Nanobody edits against phosphoribosylpyrophosphate synthetase from Cytophagales

Target sequence: MTMDTVLEIIKKLQDKGYHIDYNKSPNLKKLEKTPQLFKVDEIFRYEGLTDPEDETIVYAISSGINNQKGILVNGYGIYALPEVEEIINKLNAS

Starting nanobody, numbered sequentially like the target: QVQLQESGGGLVQAGGSLRLSCAASGSISSTYTVGWYRQAPGKEREFVAGIYWFGVTEYADSVKGRFTISRDNDTVYLQMNSLKPEDTAVYYCAAERYSLTFDEDYFDYWGQGTQVTVSS

Folding the sequences together gives this model.
């Protein structure tokens, strides 16, 4: 049986209550401006079928102060978002 | 701020092929999730095929193996092969930045539609 796909991972997270789309403004701005209010609960990496060095990364993110949970995705190649990596670094720099 | 225009529809015999295009006047760069939907007379609009902003594709069961979605810069294509009369509908493209779903209620930008008619 093959591993979960990126879509299966996203669906599972949504079923666990991770409903916020953190890639969208203004949600992304909240992570950028107040990273100390959030944490990364889980990280999932999915390699592309055409190039195993390419990864889509899915982050499960929660806020401890308002019980909100959501998903942040970073792609590869033309889909890569450098600001997402910066934001994740800020969340991890505790 | 994004205007979408579908093209490539028409009349085709069953078993034939058509290629639909969805072009944008603004940027629907790699940050947009783009979906194709269709609506036959007297029926609800239904999802056909889509490509997420991170490059993963999804297809309705009724078109898997026959339809292929692809993206080239700001243009999204739907290659429709082995067409059947039940594929007859108006086809719409829609776009939403960073969407993680193809639920049509989440899409703000829609084209005007292109008619596809498949005769037996």

All structures and binding changes here are computed predictions for each variant, not measurements.

Carrying p.Phe54Ile, the binder is predicted to attach about as firmly as the starting design, which remains the current lead. Phe54, in CDR2, lies against target Val6, Leu7, Ile10 and Val73; the smaller isoleucine reaches Met3, Val6 and Leu7 in a shifted pose. Binder Ser30 loses its hydrogen bond to the target's Ile78 backbone and binder Trp53 loses contacts, but new CDR3 contacts may compensate.

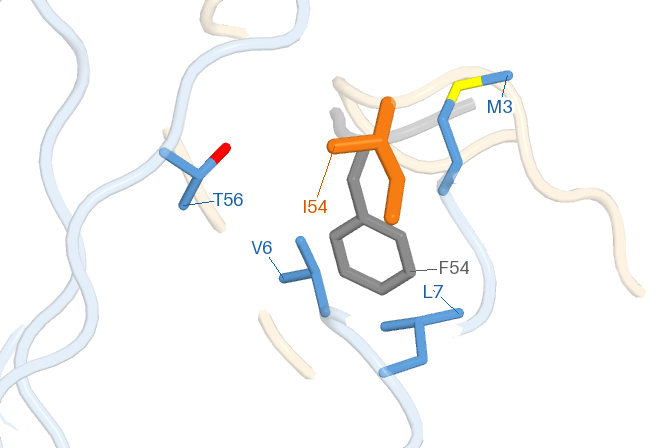
p.Phe54Ile near target Met3, Val6 and Leu7, with the old binder overlaid on the new pose (old side chain gray, new orange, target blue). Throughout, dashed lines are the polar contacts of just the one model drawn; the description keeps to bonds found in a majority of the models.

p.Trp53Ser/p.Val56Phe/p.Phe102Leu: predicted binding deteriorates versus the current lead, with no reliable pose. In CDR2, Trp53 covers target Asn23, Val73 and Leu81, and Val56 meets target Leu7; CDR3's Phe102 has no steady contact. Losing the large ring at 53 is a plausible cause, though not isolated.

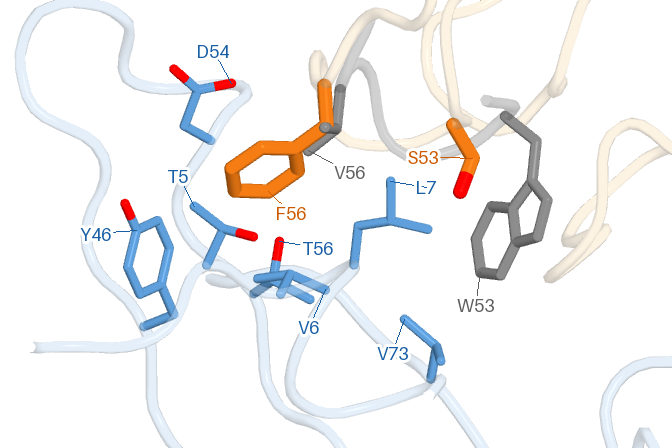
p.Val56Phe and p.Trp53Ser near target Val6, Leu7 and Val73.

When p.Trp53Phe/p.Tyr98Phe is introduced, predicted binding declines. Tyr98, in CDR3, rests on target Asn23, Lys24 and Leu81, sharing partners with binder Trp53. Both replacements stay aromatic, yet no dependable pose emerges, so contacts cannot explain the decline.

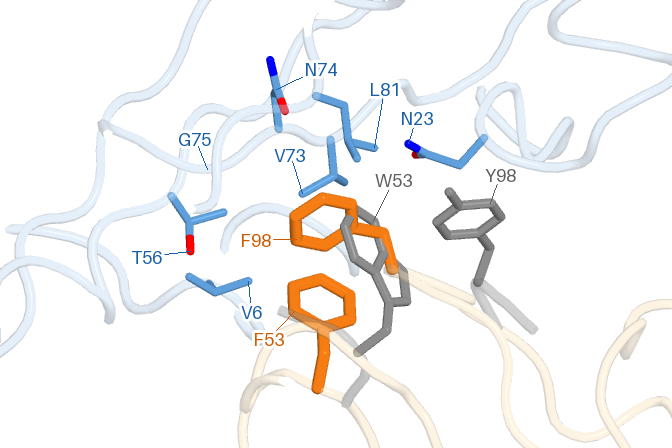
p.Tyr98Phe and p.Trp53Phe near target Asn23, Val73 and Leu81.

What p.Ser30Asn/p.Val56Ala/p.Tyr98Leu does is reduce predicted binding, leaving the placement uncertain. Ser30, in CDR1, touches target Tyr79 besides bonding to Ile78. Asparagine may fit there poorly, alanine offers target Leu7 less surface, and leucine removes the ring at 98; any could contribute.

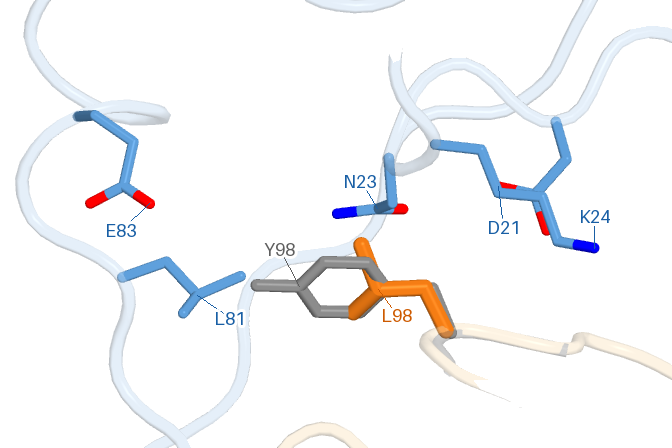
p.Tyr98Leu overlaid on the earlier pose, near target Asn23, Lys24 and Leu81.

After p.Tyr98Gly, the binder is expected to bind more loosely and has no settled pose. Glycine strips away the side chain that meets target Asn23, Lys24 and Leu81 and makes the loop more flexible. This single edit suggests that position 98 needs bulk.

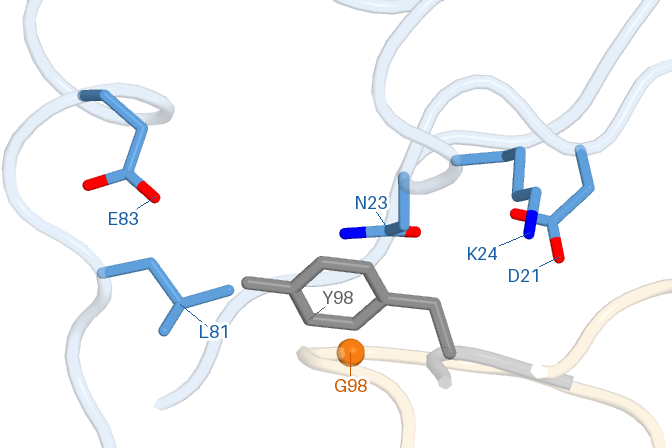
p.Tyr98Gly near target Asn23, Lys24 and Leu81.

Carrying p.Phe54Leu/p.Tyr98Leu, the binder is predicted to attach less firmly, again without a trustworthy pose. Leucine keeps both sites hydrophobic but may not replace the flat rings against the target's Val6–Ile10 helix and around its Leu81.

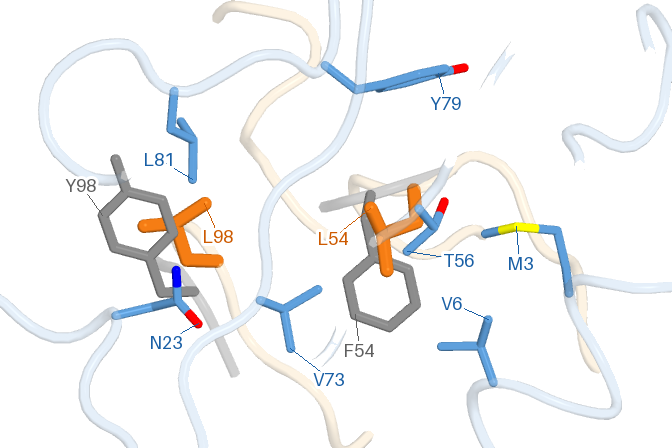
p.Phe54Leu and p.Tyr98Leu near target Val6, Asn23, Val73 and Leu81.

p.Phe54Tyr/p.Arg97Asn: predicted binding holds roughly steady, and the current lead stays. Tyr54 keeps target Val6, Ile10 and Val73 but loses Leu7. In CDR3, Arg97 only grazes target Lys24, whereas Asn97 makes a backbone hydrogen bond to it. Binder Glu58 gains target Leu7 and a salt bridge to Lys11, while binder Ser30 loses its hydrogen bond, so the changes may cancel.

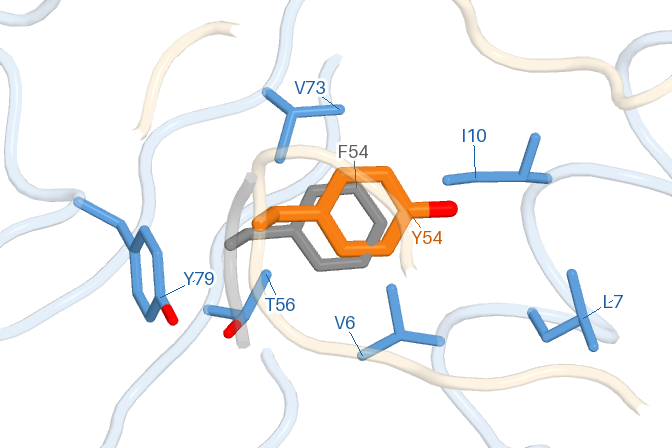
p.Phe54Tyr near target Val6, Leu7, Ile10 and Val73.

When p.Ser29Asp/p.Tyr98Phe is introduced, predicted binding improves greatly, and this variant becomes the current lead. Position 29, in CDR1, has no steady contact before or after, and Phe98 keeps target Asn23, Lys24 and Leu81, so contacts do not explain the gain. Shedding a hydroxyl may suit the nonpolar Leu81, or aspartate may act indirectly; neither edit is tested alone.

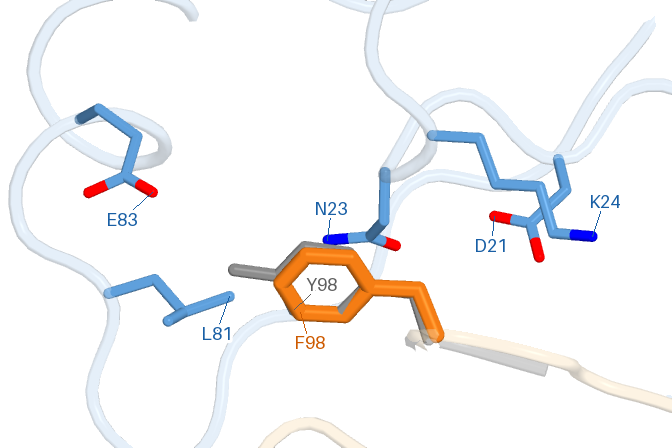
p.Tyr98Phe near target Asn23, Lys24 and Leu81.

What p.Glu58Ser/p.Arg97Glu/p.Ser99Ala does is boost predicted binding, and all three edits carry forward. In CDR2, Ser58 gives up glutamate's contact with target Leu7. Glu97 gains a backbone hydrogen bond to target Lys24 and replaces a positive charge near that lysine with a negative one, which may help. In CDR3, Ser99 brushes target Asp21 and Lys24, and Ala99 only Asp21.

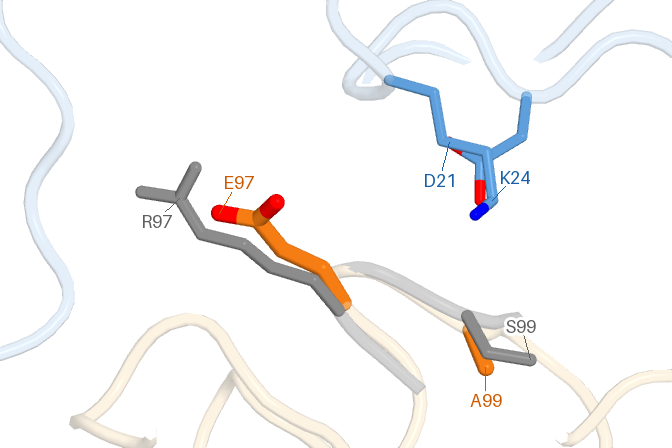
p.Ser99Ala and p.Arg97Glu near target Asp21 and Lys24.

After p.Phe54Tyr/p.Leu100Val, the binder is expected to bind far more loosely, with no reliable pose. In the current lead, Phe54 meets target Leu7, Ile10 and Val73, and CDR3's Leu100 reaches target Ile10, Asp21 and Ile71. Tyr54 is tolerated earlier, which casts suspicion on the shorter valine, although the surrounding sequence differs.

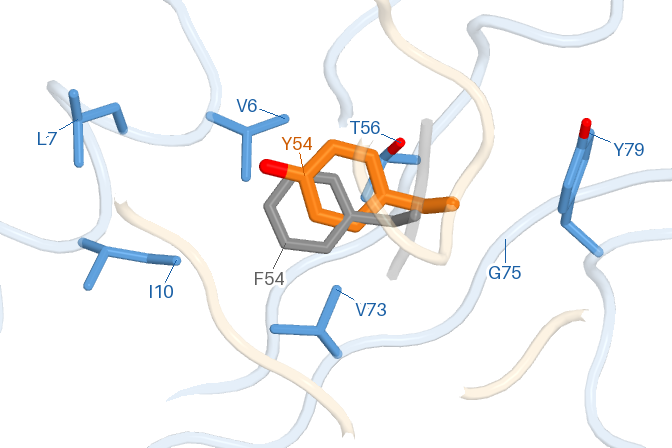
p.Phe54Tyr near target Leu7, Ile10 and Val73.

Carrying p.Trp53Phe, the binder is predicted to attach more firmly, making this the current lead. Phe53 keeps target Asn23, Val73 and Leu81. Binder Phe54 gains target Val6 and Thr56 and binder Val56 gains Val6, while binder Leu100 loses Ile10. The smaller ring may let CDR2 settle closer. The same edit fares worse when paired with p.Tyr98Phe in the starting design, so its value seems to depend on the other residues.

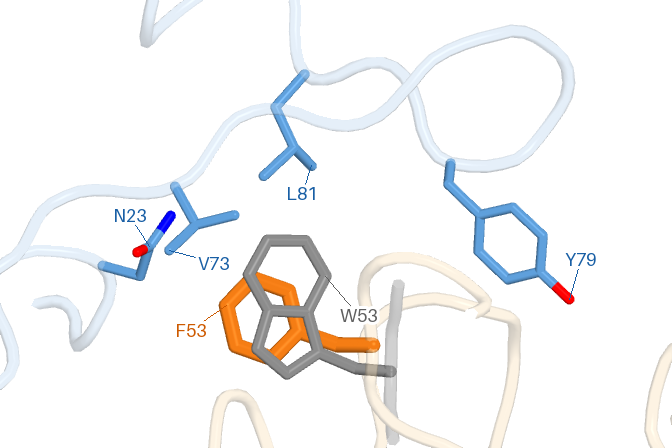
p.Trp53Phe near target Asn23, Val73 and Leu81.

p.Phe54Lys/p.Gly55Arg: predicted binding deteriorates sharply, and no convincing pose remains. Lysine puts a charge where Phe54 meets a largely hydrophobic patch, and arginine adds bulk in CDR2 where Gly55 just skims target Tyr79. Either could be disruptive.

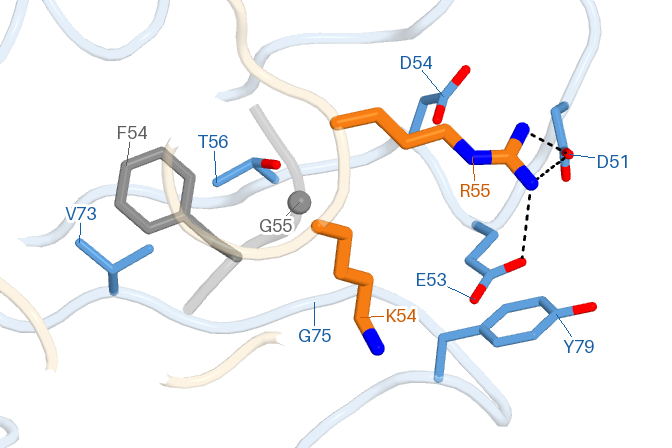
p.Phe54Lys and p.Gly55Arg near target Asp54, Thr56, Val73 and Tyr79.

When p.Phe53Trp/p.Ser58Asp/p.Phe98Tyr is introduced, predicted binding declines steeply. Trp53 keeps the same partners, Asp58 presses a charged group against target Leu7, which serine hardly reaches, and Tyr98 loses target Leu81. Binder Phe54 loses target Thr56, though binder Leu100 regains Ile10. The result fits a preference for phenylalanine at 53 and 98 without separating the edits.

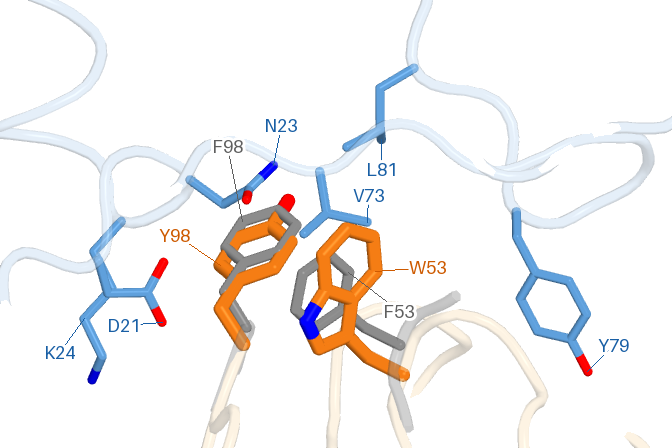
p.Phe53Trp and p.Phe98Tyr near target Asn23, Lys24, Val73 and Leu81.

What p.Phe53Arg does is greatly reduce predicted binding, leaving no credible pose. A flexible, charged side chain replaces the ring on target Asn23, Val73 and Leu81, and the latter two probably need a nonpolar partner.

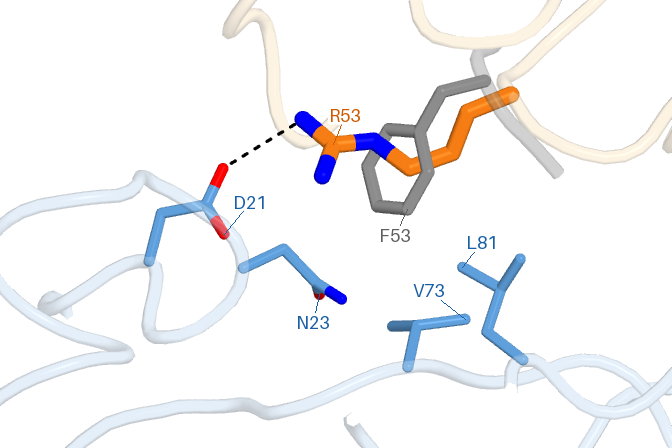
p.Phe53Arg near target Asn23, Val73 and Leu81.

After p.Tyr52Ile/p.Phe54Ile/p.Phe98Tyr, the binder is expected to bind more loosely. In CDR2, Ile52 keeps tyrosine's contact with target Leu7, but Ile54 leaves the helix for target Val73, Asn74 and Gly75. Tyr98 again loses target Leu81. Binder Leu100 trades target Asp21 for Ile10 and Val73. The binder's Ser30 hydrogen bond and its Glu96 salt bridge to target Lys24 both disappear, suggesting a broadly disturbed fit.

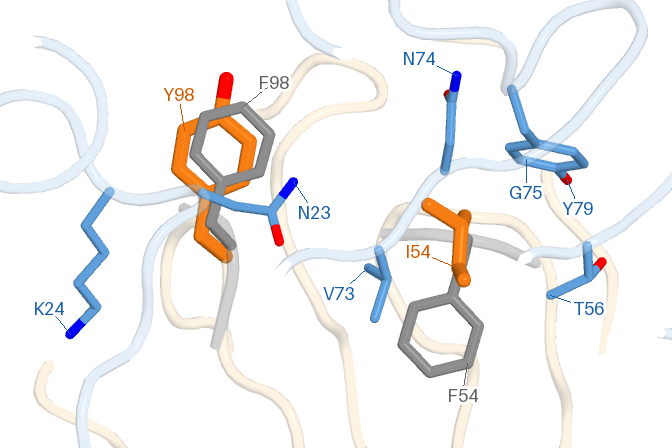
p.Phe54Ile and p.Phe98Tyr near target Asn23, Lys24, Val73 and Gly75.

Carrying p.Phe54Met, the binder is predicted to attach far less firmly. Methionine keeps target Val73 but loses Val6, Leu7, Ile10 and Thr56, and a new contact between binder Leu100 and Val73 evidently does not compensate. Hydrophobicity alone seems insufficient in this design; the ring probably helps span the target's helix and strands.

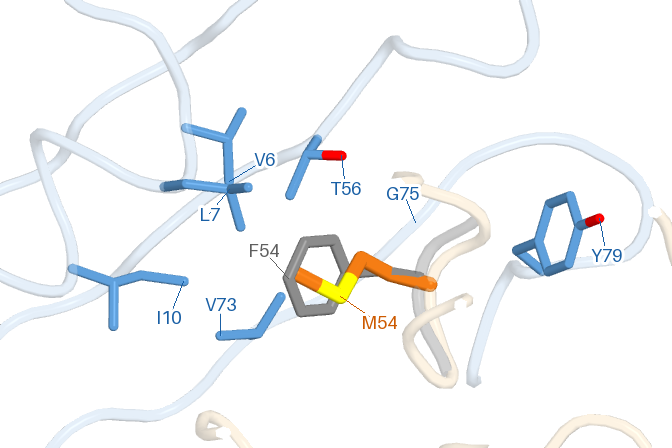
p.Phe54Met near target Val6, Leu7, Ile10, Thr56 and Val73.

p.Thr31Trp/p.Gly55Trp: predicted binding deteriorates sharply, with no dependable pose. Thr31, in CDR1, lightly touches target Leu81, as Gly55 does target Tyr79. Tryptophans may crowd these margins, and losing glycine may strain the CDR2 turn.

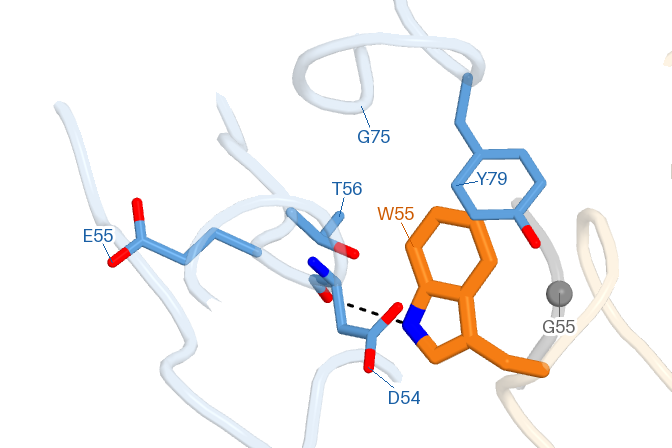
p.Gly55Trp near target Asp54, Thr56 and Tyr79.

The best design overall carries p.Ser29Asp/p.Trp53Phe/p.Glu58Ser/p.Arg97Glu/p.Tyr98Phe/p.Ser99Ala. It is predicted to bind far better than the start, with a confidently modelled interface.

Final sequence: QVQLQESGGGLVQAGGSLRLSCAASGSIDSTYTVGWYRQAPGKEREFVAGIYFFGVTSYADSVKGRFTISRDNDTVYLQMNSLKPEDTAVYYCAAEEFALTFDEDYFDYWGQGTQVTVSS

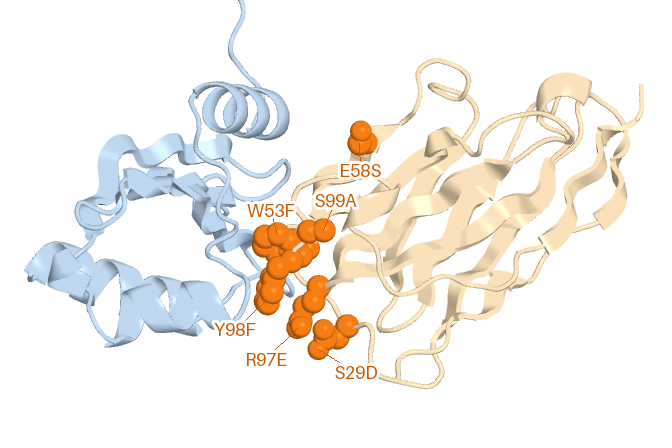
The final complex, with the target pale blue, the binder pale orange and side chains that differ from the start as orange spheres.

The predictions favor a binder that covers this target's hydrophobic surface with three phenylalanines: Phe54 across target Val6, Leu7, Ile10, Thr56 and Val73, Phe53 on Asn23, Val73 and Leu81, and Phe98 on Asn23, Lys24 and Leu81. Single edits support phenylalanine over tryptophan or arginine at 53 and over methionine at 54. Isoleucine and tyrosine at 54 break even only in variants of the starting design.

Around this core, the favored design keeps nonpolar contacts from binder Tyr52 and Val56 to the target helix, and from binder Leu100 to target Asp21 and Ile71. Binder Ser30 supplies a small hydrogen-bonding side chain for the target's Ile78 backbone, binder Glu96 an acidic partner for target Lys24, and framework Arg71 a contact with target Tyr79. None of these is tested alone. The predictions disfavor positive charge in the hydrophobic core, loss of the ring at binder position 98 and, on the evidence of combined edits only, a small residue at 53, a shorter one at 100 and bulky ones at 31 or 55.